Researcher: The target is a DUF1642 domain-containing protein from Lactobacillales.

Target sequence: MEKIETRKSDALEIYKTGGKYILRYPTFNSTMPEVEAEIPEEAVNSYLAGEHTGEELIFFSNTGNWRPKITQEEANRIFLRENPEFLLIDTARKRQYFSEEEFQELLKKAYEVSEEQK

Starting binder sequence: PSLVERYVEALKRAKSPEKTVALIQYLFYELLVIEGDFSKVRELALAIKEAYKGDPDFKDVVFVVQTVLNSYAEELGDEESKEFVRKVVEELNQ

Modelled complex:
Amino acid sequence: MEKIETRKSDALEIYKTGGKYILRYPTFNSTMPEVEAEIPEEAVNSYLAGEHTGEELIFFSNTGNWRPKITQEEANRIFLRENPEFLLIDTARKRQYFSEEEFQELLKKAYEVSEEQK
Amino acid sequence: PSLVERYVEALKRAKSPEKTVALIQYLFYELLVIEGDFSKVRELALAIKEAYKGDPDFKDVVFVVQTVLNSYAEELGDEESKEFVRKVVEELNQ
């Protein structure tokens, strides 16, 4: 079993054995303080190349996918488009996320949803 | 319903993994980074865990919450936020 050199800032270890890779990292679960998971070589190489953080690699090991790269502005827009009633909280600040036309459309929906929930 | 309850209901309506991640990013950014409201951050994190008990996506959703909280604590950089998030993540894993 060969230990692969990882970045010092990451609280994880990678081992190569028999043509496969094992990721080992600590958890906050007291009955399972460390977890081992097999990960594909492509994920290891992406991490080592600096394309993904250690936290992203742990995410991949748990879900089978890289964490979606969604900017905070995109996340804000997605949430408020899906749930326009929350535009009524801190409305002036949230105006910045949309064009004026879309903002007025969402605000209209927000009032309609708010009335229906009464 | 409380603000936190309304947030959980909104999250449960998400129809894809990408939307779920986006919604969690919005909610915890709003409460932790914008508001600095530690009490509501903790309340929401535990409410999400409770709401997803028995859901096939439970592990994935709770893991996303931990990841997002850790990311924002690092972005903020101050010891108080980091210590607070560390404790919430410990609670999530109990």
């Amino acid at each position: 079993m060969e230990k692969i050199e990882t970045r010092k800032s990451d609280a994880l270890e990678i081992y190569k054995t028999g043509g496969k890779y094992i990721l080992r990292y600590p958890t906050f679960n007291s009955t399972m303080p460390e977890v081992e998971a097999e990960i594909p070589e492509e994920a290891v190489n992406s991490y080592l190349a600096g394309e993904h953080t250690g936290e992203e690699l742990i995410f991949f090991s748990n879900t089978g996918n890289w964490r979606p790269k969604i900017t905070q502005e995109e996340a804000n827009r997605i949430f408020l488009r899906e749930n326009p009633e929350f535009l009524l909280i801190d409305t002036a600040r949230k105006r910045q996320y949309f064009s004026e036309e879309e903002f007025q459309e969402l605000l209209k929906k927000a009032y309609e949803v708010s009335e229906e929930q009464k | 319903p409380s603000l936190v309850e309304r947030y959980v209901e909104a999250l449960k309506r998400a129809k894809s993994p990408e939307k779920t991640v986006a919604l969690i990013q919005y909610l915890f950014y709003e409460l932790l980074v914008i508001e600095g409201d530690f009490s509501k951050v903790r309340e929401l994190a535990l409410a999400i865990k409770e709401a997803y008990k028995g859901d096939p996506d439970f592990k994935d959703v709770v893991f996303v919450v931990q990841t997002v909280l850790n990311s924002y604590a690092e972005e903020l950089g101050d010891e108080e936020s980091k210590e607070f998030v560390r404790k919430v993540v410990e609670e999530l894993n109990q």

Modeller: All structures and binding changes here are computational predictions, unconfirmed by measurement.

Researcher: Is a candidate with the binder mutations Y26D and V89Y better, worse or the same as the starting design?

Modeller: Far worse, by prediction, so the start remains the parent, our best design so far. The binder's Tyr26 lies against target Asn76, Phe79 and Leu80 and hydrogen-bonds to Lys94, while binder Val89 meets target Phe28. The candidate cannot be placed reliably on the target. Burying a charged aspartate may be costly, but either mutation could be responsible.

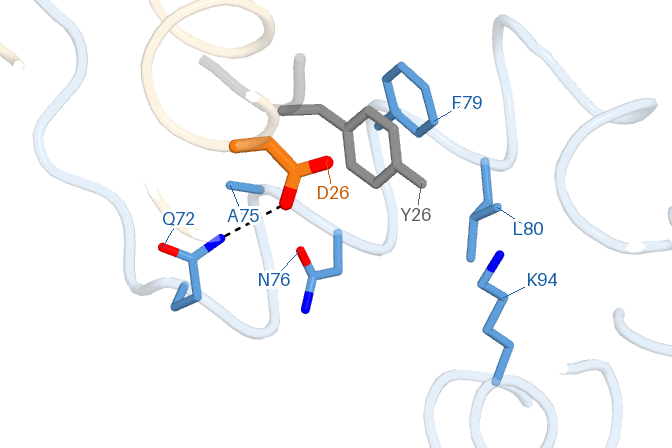
Y26D is shown with target Asn76, Phe79, Leu80 and Lys94, the old side chain in gray, the new in orange and target residues in blue. Each close-up shows one of several predicted models, with close polar atoms joined by dashes; the text follows the consensus of the predictions, so the two can differ.

Researcher: Is D60K likely to strengthen binding?

Modeller: Yes, it is predicted to, and this candidate becomes the parent. Both side chains, on helix 4, rest against target Thr63. Elsewhere, binder Ile34 meets target Arg93, binder Ser71 hydrogen-bonds to target Arg67, and contacts around target Gln72 rearrange, so the benefit may be indirect.

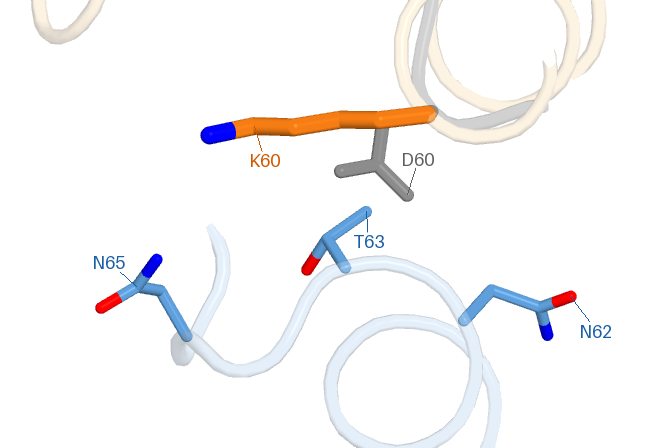
D60K is shown with target Asn62, Thr63 and Asn65.

Researcher: Describe the binding consequence of Q25F.

Modeller: Decline, in the prediction. The binder's Gln25, on helix 2, sits against target Ala75, which phenylalanine only grazes. Binder Thr67 and Ser71 also lose hold of target Arg67. A rigid ring probably fits here less well than a flexible, polar chain.

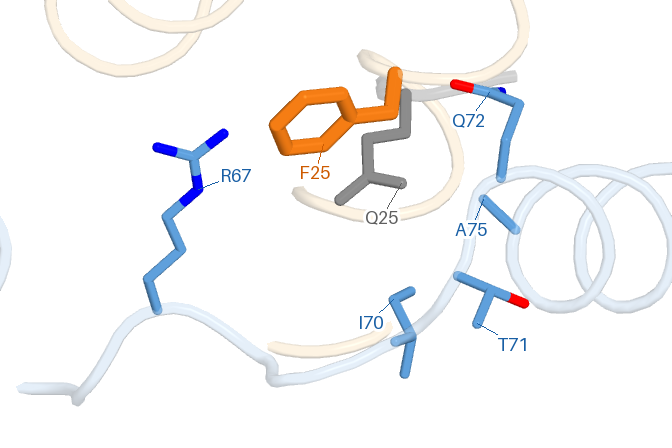
Q25F is shown with target Arg67, Ile70, Gln72 and Ala75.

Researcher: Is the F63I candidate a poorer binder than the parent?

Modeller: Yes, it is predicted to be far poorer. The binder's Phe63, on helix 4, spans target Ile58, Phe59 and Asn62. Isoleucine misses Ile58, and binder Thr67 comes away from target Phe59. This patch seems to need the ring's reach and breadth as well as its hydrophobicity.

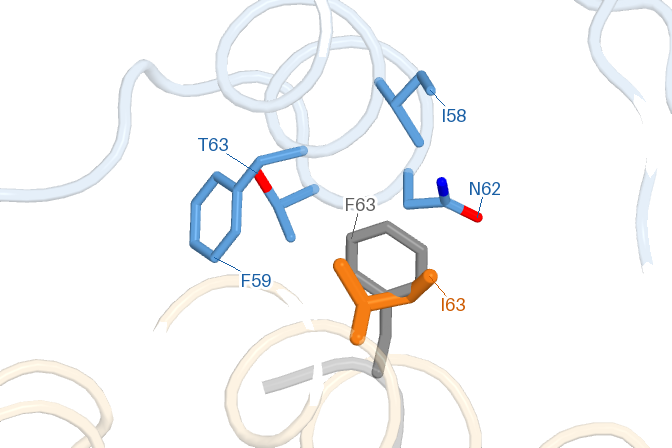
F63I is shown with target Ile58, Phe59 and Asn62.

Researcher: Is K60L with F63S worth synthesizing for tighter binding?

Modeller: No, it is expected to bind worse. Binder Leu60 adds contact with target Phe59, but binder Ser63 hardly reaches the surface the ring covered. Losing that ring is the likely cause, given F63I, though this pair does not separate the two mutations.

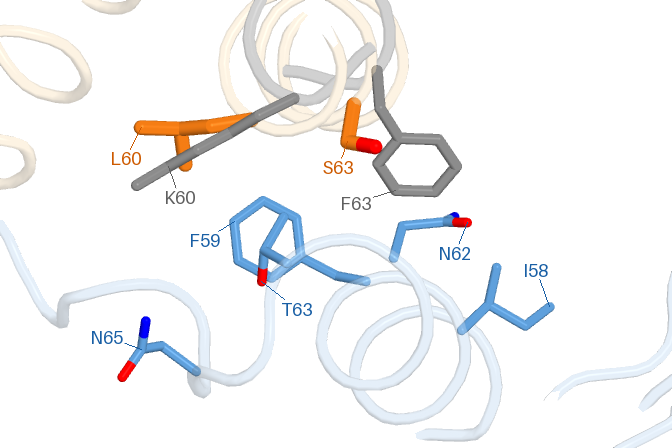
K60L and F63S are shown with target Ile58, Phe59, Asn62 and Thr63.

Researcher: Is Y26F better, worse or the same as the parent?

Modeller: About the same in predicted binding, so the parent stays. Phenylalanine keeps the contacts with target Asn76, Phe79 and Leu80 but lacks the hydroxyl that bonds to Lys94. That hydrogen bond apparently adds little, perhaps because water can replace it.

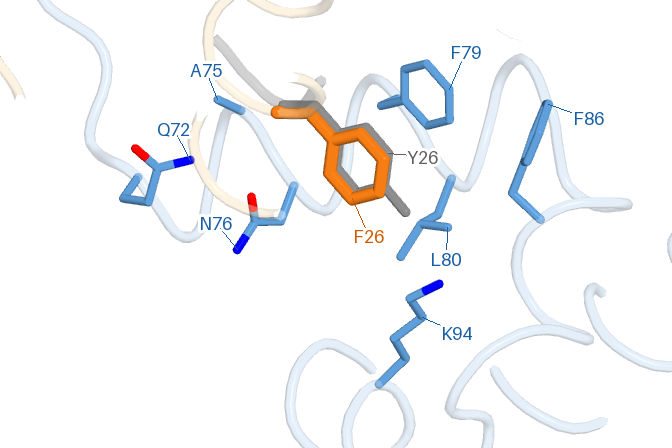
Y26F is shown with target Asn76, Phe79, Leu80 and Lys94.

Researcher: Is N70K likely to strengthen binding?

Modeller: No, it is predicted to be neutral. The binder's Asn70, on helix 4, only brushes target Phe28, and lysine finds no lasting partner, so there seems little to lose or gain.

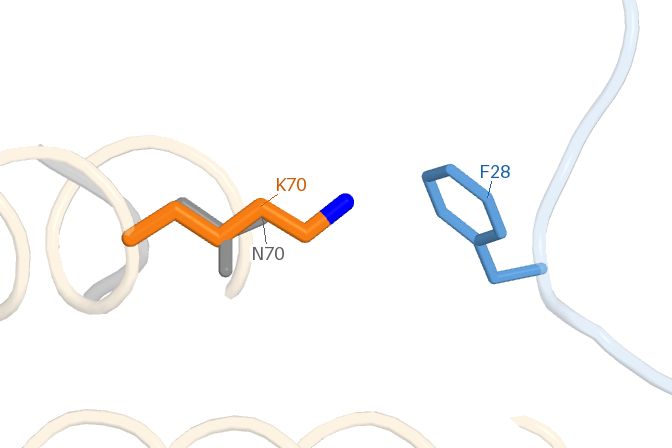
N70K is shown with target Phe28.

Researcher: What do A10L and K19N together do to binding?

Modeller: Decline is the prediction. On helix 1, binder Leu10 keeps alanine's contacts with target Phe79 and Phe86 and adds Asn83. On helix 2, binder Asn19 trades lysine's salt bridge to target Glu82 for a hydrogen bond. Binder Arg13 also loses its links to target Asn83 and Glu85. Lost charge pairing or crowding by leucine could each contribute.

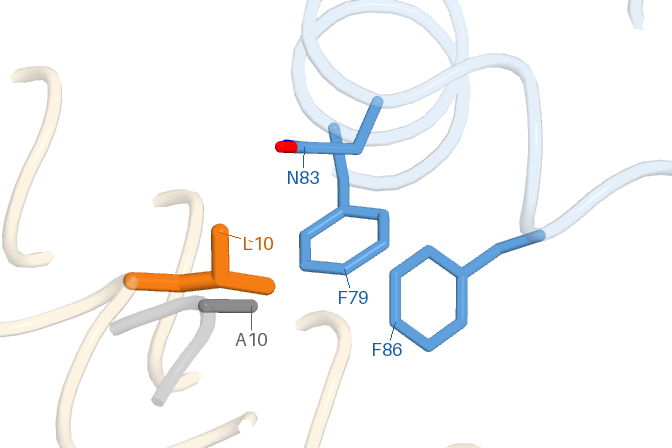
A10L is shown with target Phe79, Asn83 and Phe86.

Researcher: Does L27M with Y72L make a poorer binder than the parent?

Modeller: No, a better one as modelled, and both mutations carry forward. Binder Met27 lies against target Phe79 as leucine did, while binder Leu72 gives up tyrosine's hydrogen bond and close contact with target Gln72. Meanwhile, binder Tyr7 gains contact with target Phe79, and the backbone of binder Gln25 bonds to target Gln72. The helices may settle more favorably, but neither mutation can be credited alone.

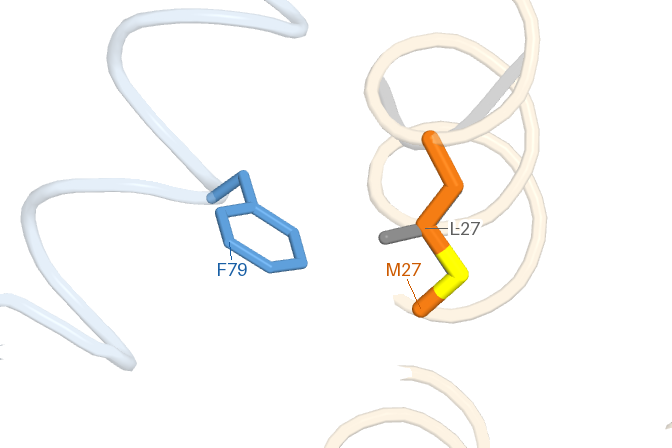
L27M is shown with target Phe79.

Researcher: Is Y26T worth synthesizing if I want tighter binding?

Modeller: Probably not; predicted binding looks unchanged. Threonine cannot reach target Leu80 or Lys94, but it still meets Asn76 and Phe79, and it hydrogen-bonds to Asn76 and the backbone of Ala75. These bonds may offset the missing ring.

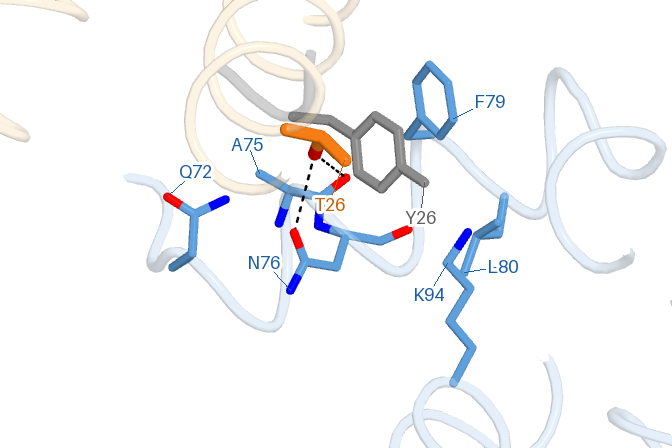
Y26T is shown with target Ala75, Asn76 and Phe79.

Researcher: Is Y26P with E30T better, worse or the same?

Modeller: Worse, as computed. Binder Pro26 meets target Ala75, Asn76 and Phe79, but binder Thr30 loses glutamate's salt bridge to target Arg93. Earlier in helix 2, binder Glu18 and Ala22 also lose contacts. Proline, lacking a backbone amide hydrogen, may distort the helix, though the lost salt bridge could matter too.

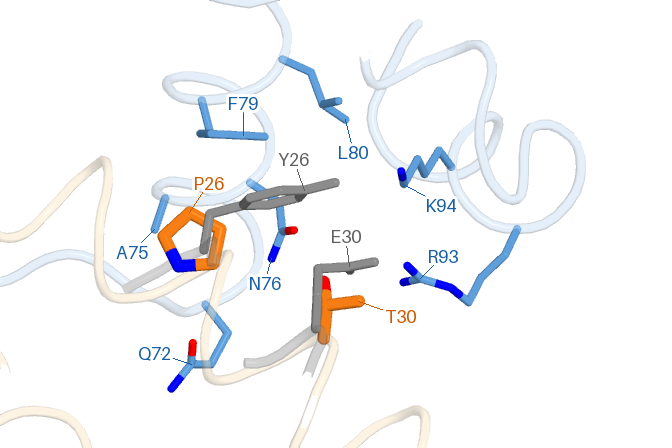
Y26P and E30T are shown with target Ala75, Asn76, Phe79 and Arg93.

Researcher: Is Y7K with K60E likely to strengthen binding?

Modeller: No, the expected effect is neutral. Binder Lys7 keeps tyrosine's contact with target Phe86 but loses Phe79, and binder Glu60 still rests on target Thr63. Unless the two mutations cancel out, position 60 does not require a positive charge, so charge alone is a doubtful explanation for D60K.

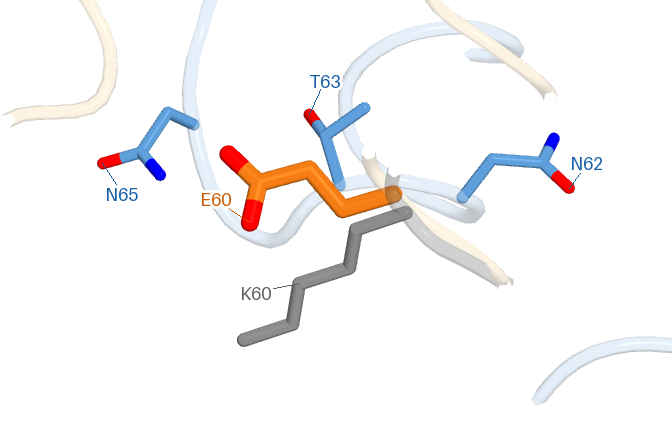
K60E is shown with target Asn62, Thr63 and Asn65.

Researcher: Give me the binding consequence of Y26G with E90D.

Modeller: None, by prediction. Binder Gly26 gives up nearly all of tyrosine's contacts, while either acid at binder position 90, on helix 5, only skims target Phe28. Binder Leu23 gains contact with target Glu82, but the contacts do not really explain why losing a whole ring costs so little.

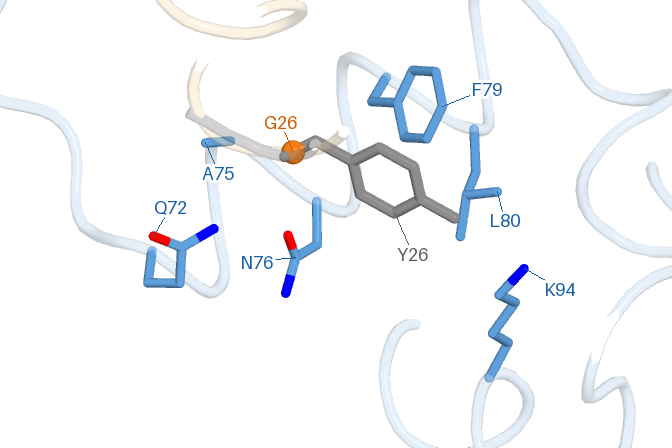
Y26G is shown with target Gln72, Asn76 and Phe79.

Researcher: Is the R6F candidate a poorer binder than the parent?

Modeller: No, it is modelled as equivalent. The binder's Arg6, on helix 1, leans on target Phe86, whereas phenylalanine only grazes Phe86 and Gln117. The salt bridge from binder Arg13 to target Glu85 also goes, suggesting that neither interaction is essential.

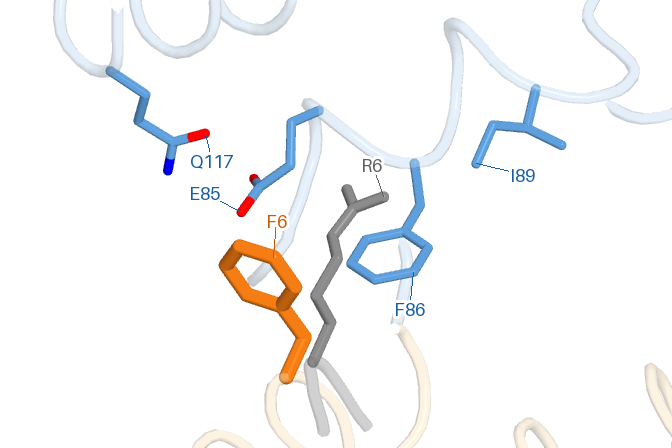
R6F is shown with target Glu85, Phe86 and Gln117.

Researcher: Is Y26I worth synthesizing for tighter binding?

Modeller: No, it is predicted to bind far worse. Isoleucine presses against target Gln72, Ala75, Asn76 and Phe79, losing Leu80 and Lys94, and neighboring binder Gln25 loses its hydrogen bonds to target Ile70 and Gln72. Since threonine and glycine are tolerated, neither branching nor ring loss is enough to explain this. Nonpolar bulk close to the backbone may push this stretch out of place.

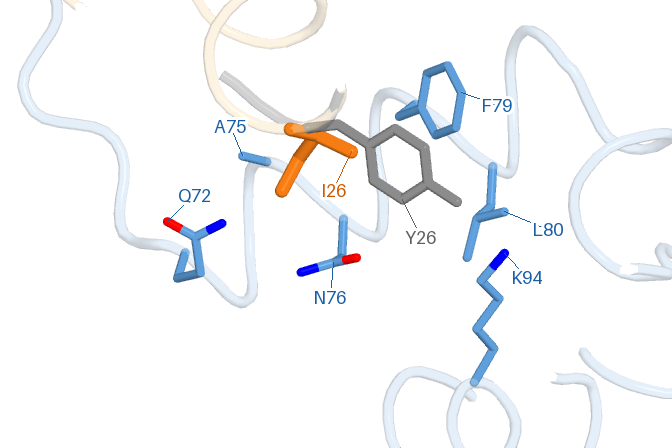
Y26I is shown with target Gln72, Ala75, Asn76 and Phe79.

Researcher: Is E90F better, worse or the same as the parent?

Modeller: About the same, as computed. The binder's Glu90 scarcely reaches target Phe28, and phenylalanine makes only glancing contact with Phe28 and Ser30. The ring is probably too peripheral to bury much surface.

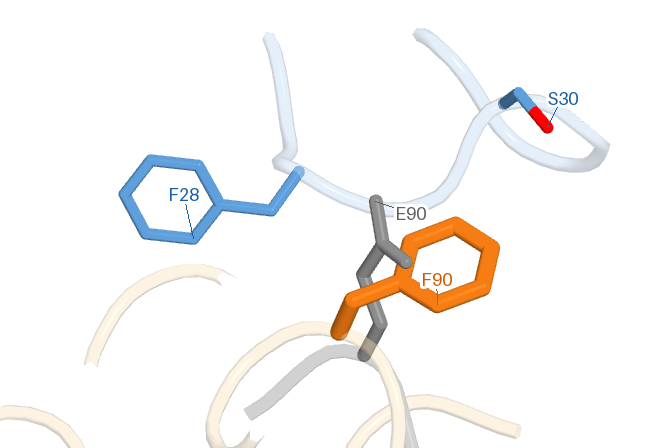
E90F is shown with target Phe28 and Ser30.

Researcher: Is P17F likely to strengthen binding?

Modeller: Yes, that is the prediction, and this candidate becomes the parent. The binder's Pro17, early in helix 2, only brushes target Asn65. Phenylalanine nestles among target Phe59, Thr63, Asn65 and Pro68, and binder Phe63 gains contact with target Thr63. The new ring appears to fill unused space where a target helix runs into a loop.

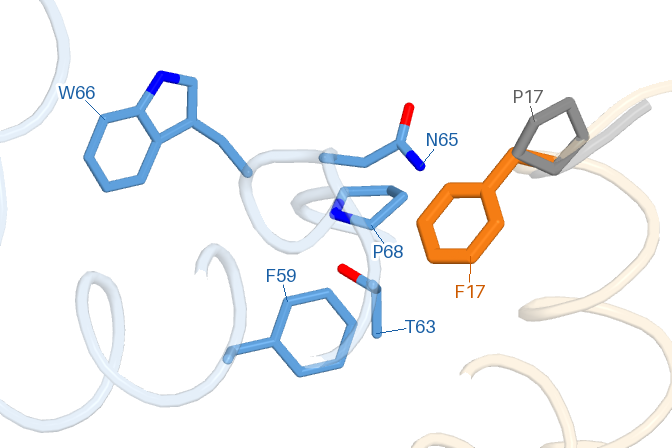
P17F is shown with target Phe59, Thr63, Asn65 and Pro68.

Researcher: What is the binding consequence of S71H?

Modeller: None is predicted, so the parent stays. The binder's Ser71, on helix 4, hydrogen-bonds to target Arg67, while histidine makes no stable target contact. That bond seems dispensable.

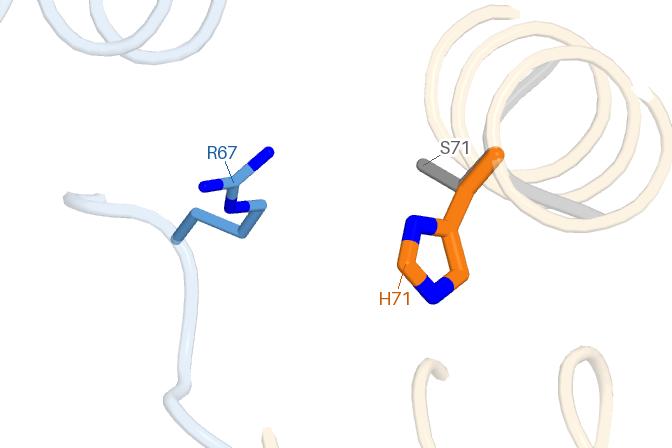
S71H is shown with target Arg67.

Researcher: Which design ranks best overall?

Modeller: The one carrying P17F, L27M, D60K and Y72L. It is predicted to bind far better than the start, with a confidently modelled interface.

Final sequence: PSLVERYVEALKRAKSFEKTVALIQYMFYELLVIEGDFSKVRELALAIKEAYKGDPDFKKVVFVVQTVLNSLAEELGDEESKEFVRKVVEELNQ

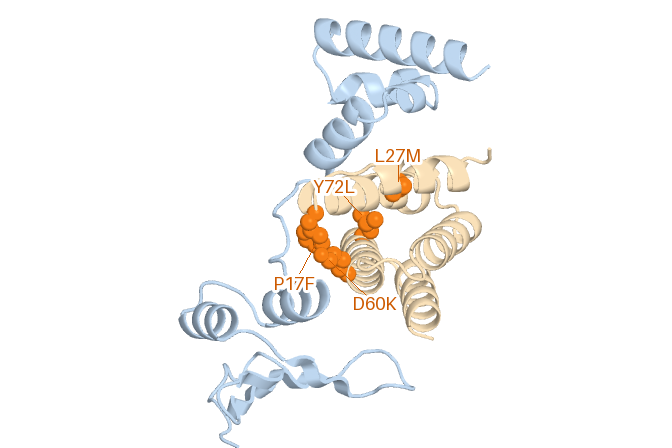
The final complex is shown with the target in pale blue, the binder in pale orange and the side chains that differ from the start as orange spheres.

Researcher: What does this target want from a binder?

Modeller: The predictions favor aromatic rings at binder positions 17 and 63, covering the patch around target Phe59. A second hydrophobic patch, target Phe79 and Phe86, is covered by binder helices 1 and 2, including Tyr7, Ala10, Leu23 and Met27. Between the patches, glutamine is favored over phenylalanine at binder position 25, where it can hydrogen-bond to the target backbone. Binder Lys60 is favored over aspartate, and Met27 and Leu72 are supported as a pair.

The salt bridges from binder Lys19 and Glu30 to target Glu82 and Arg93 look worth keeping, though that evidence comes from paired mutations. Binder position 26 accepts tyrosine, phenylalanine, threonine and, alongside E90D, glycine. The predictions argue against isoleucine there and, less directly, aspartate or proline. They also disfavor shrinking binder Phe63, and suggest little reward from mutating peripheral binder positions 70 and 90.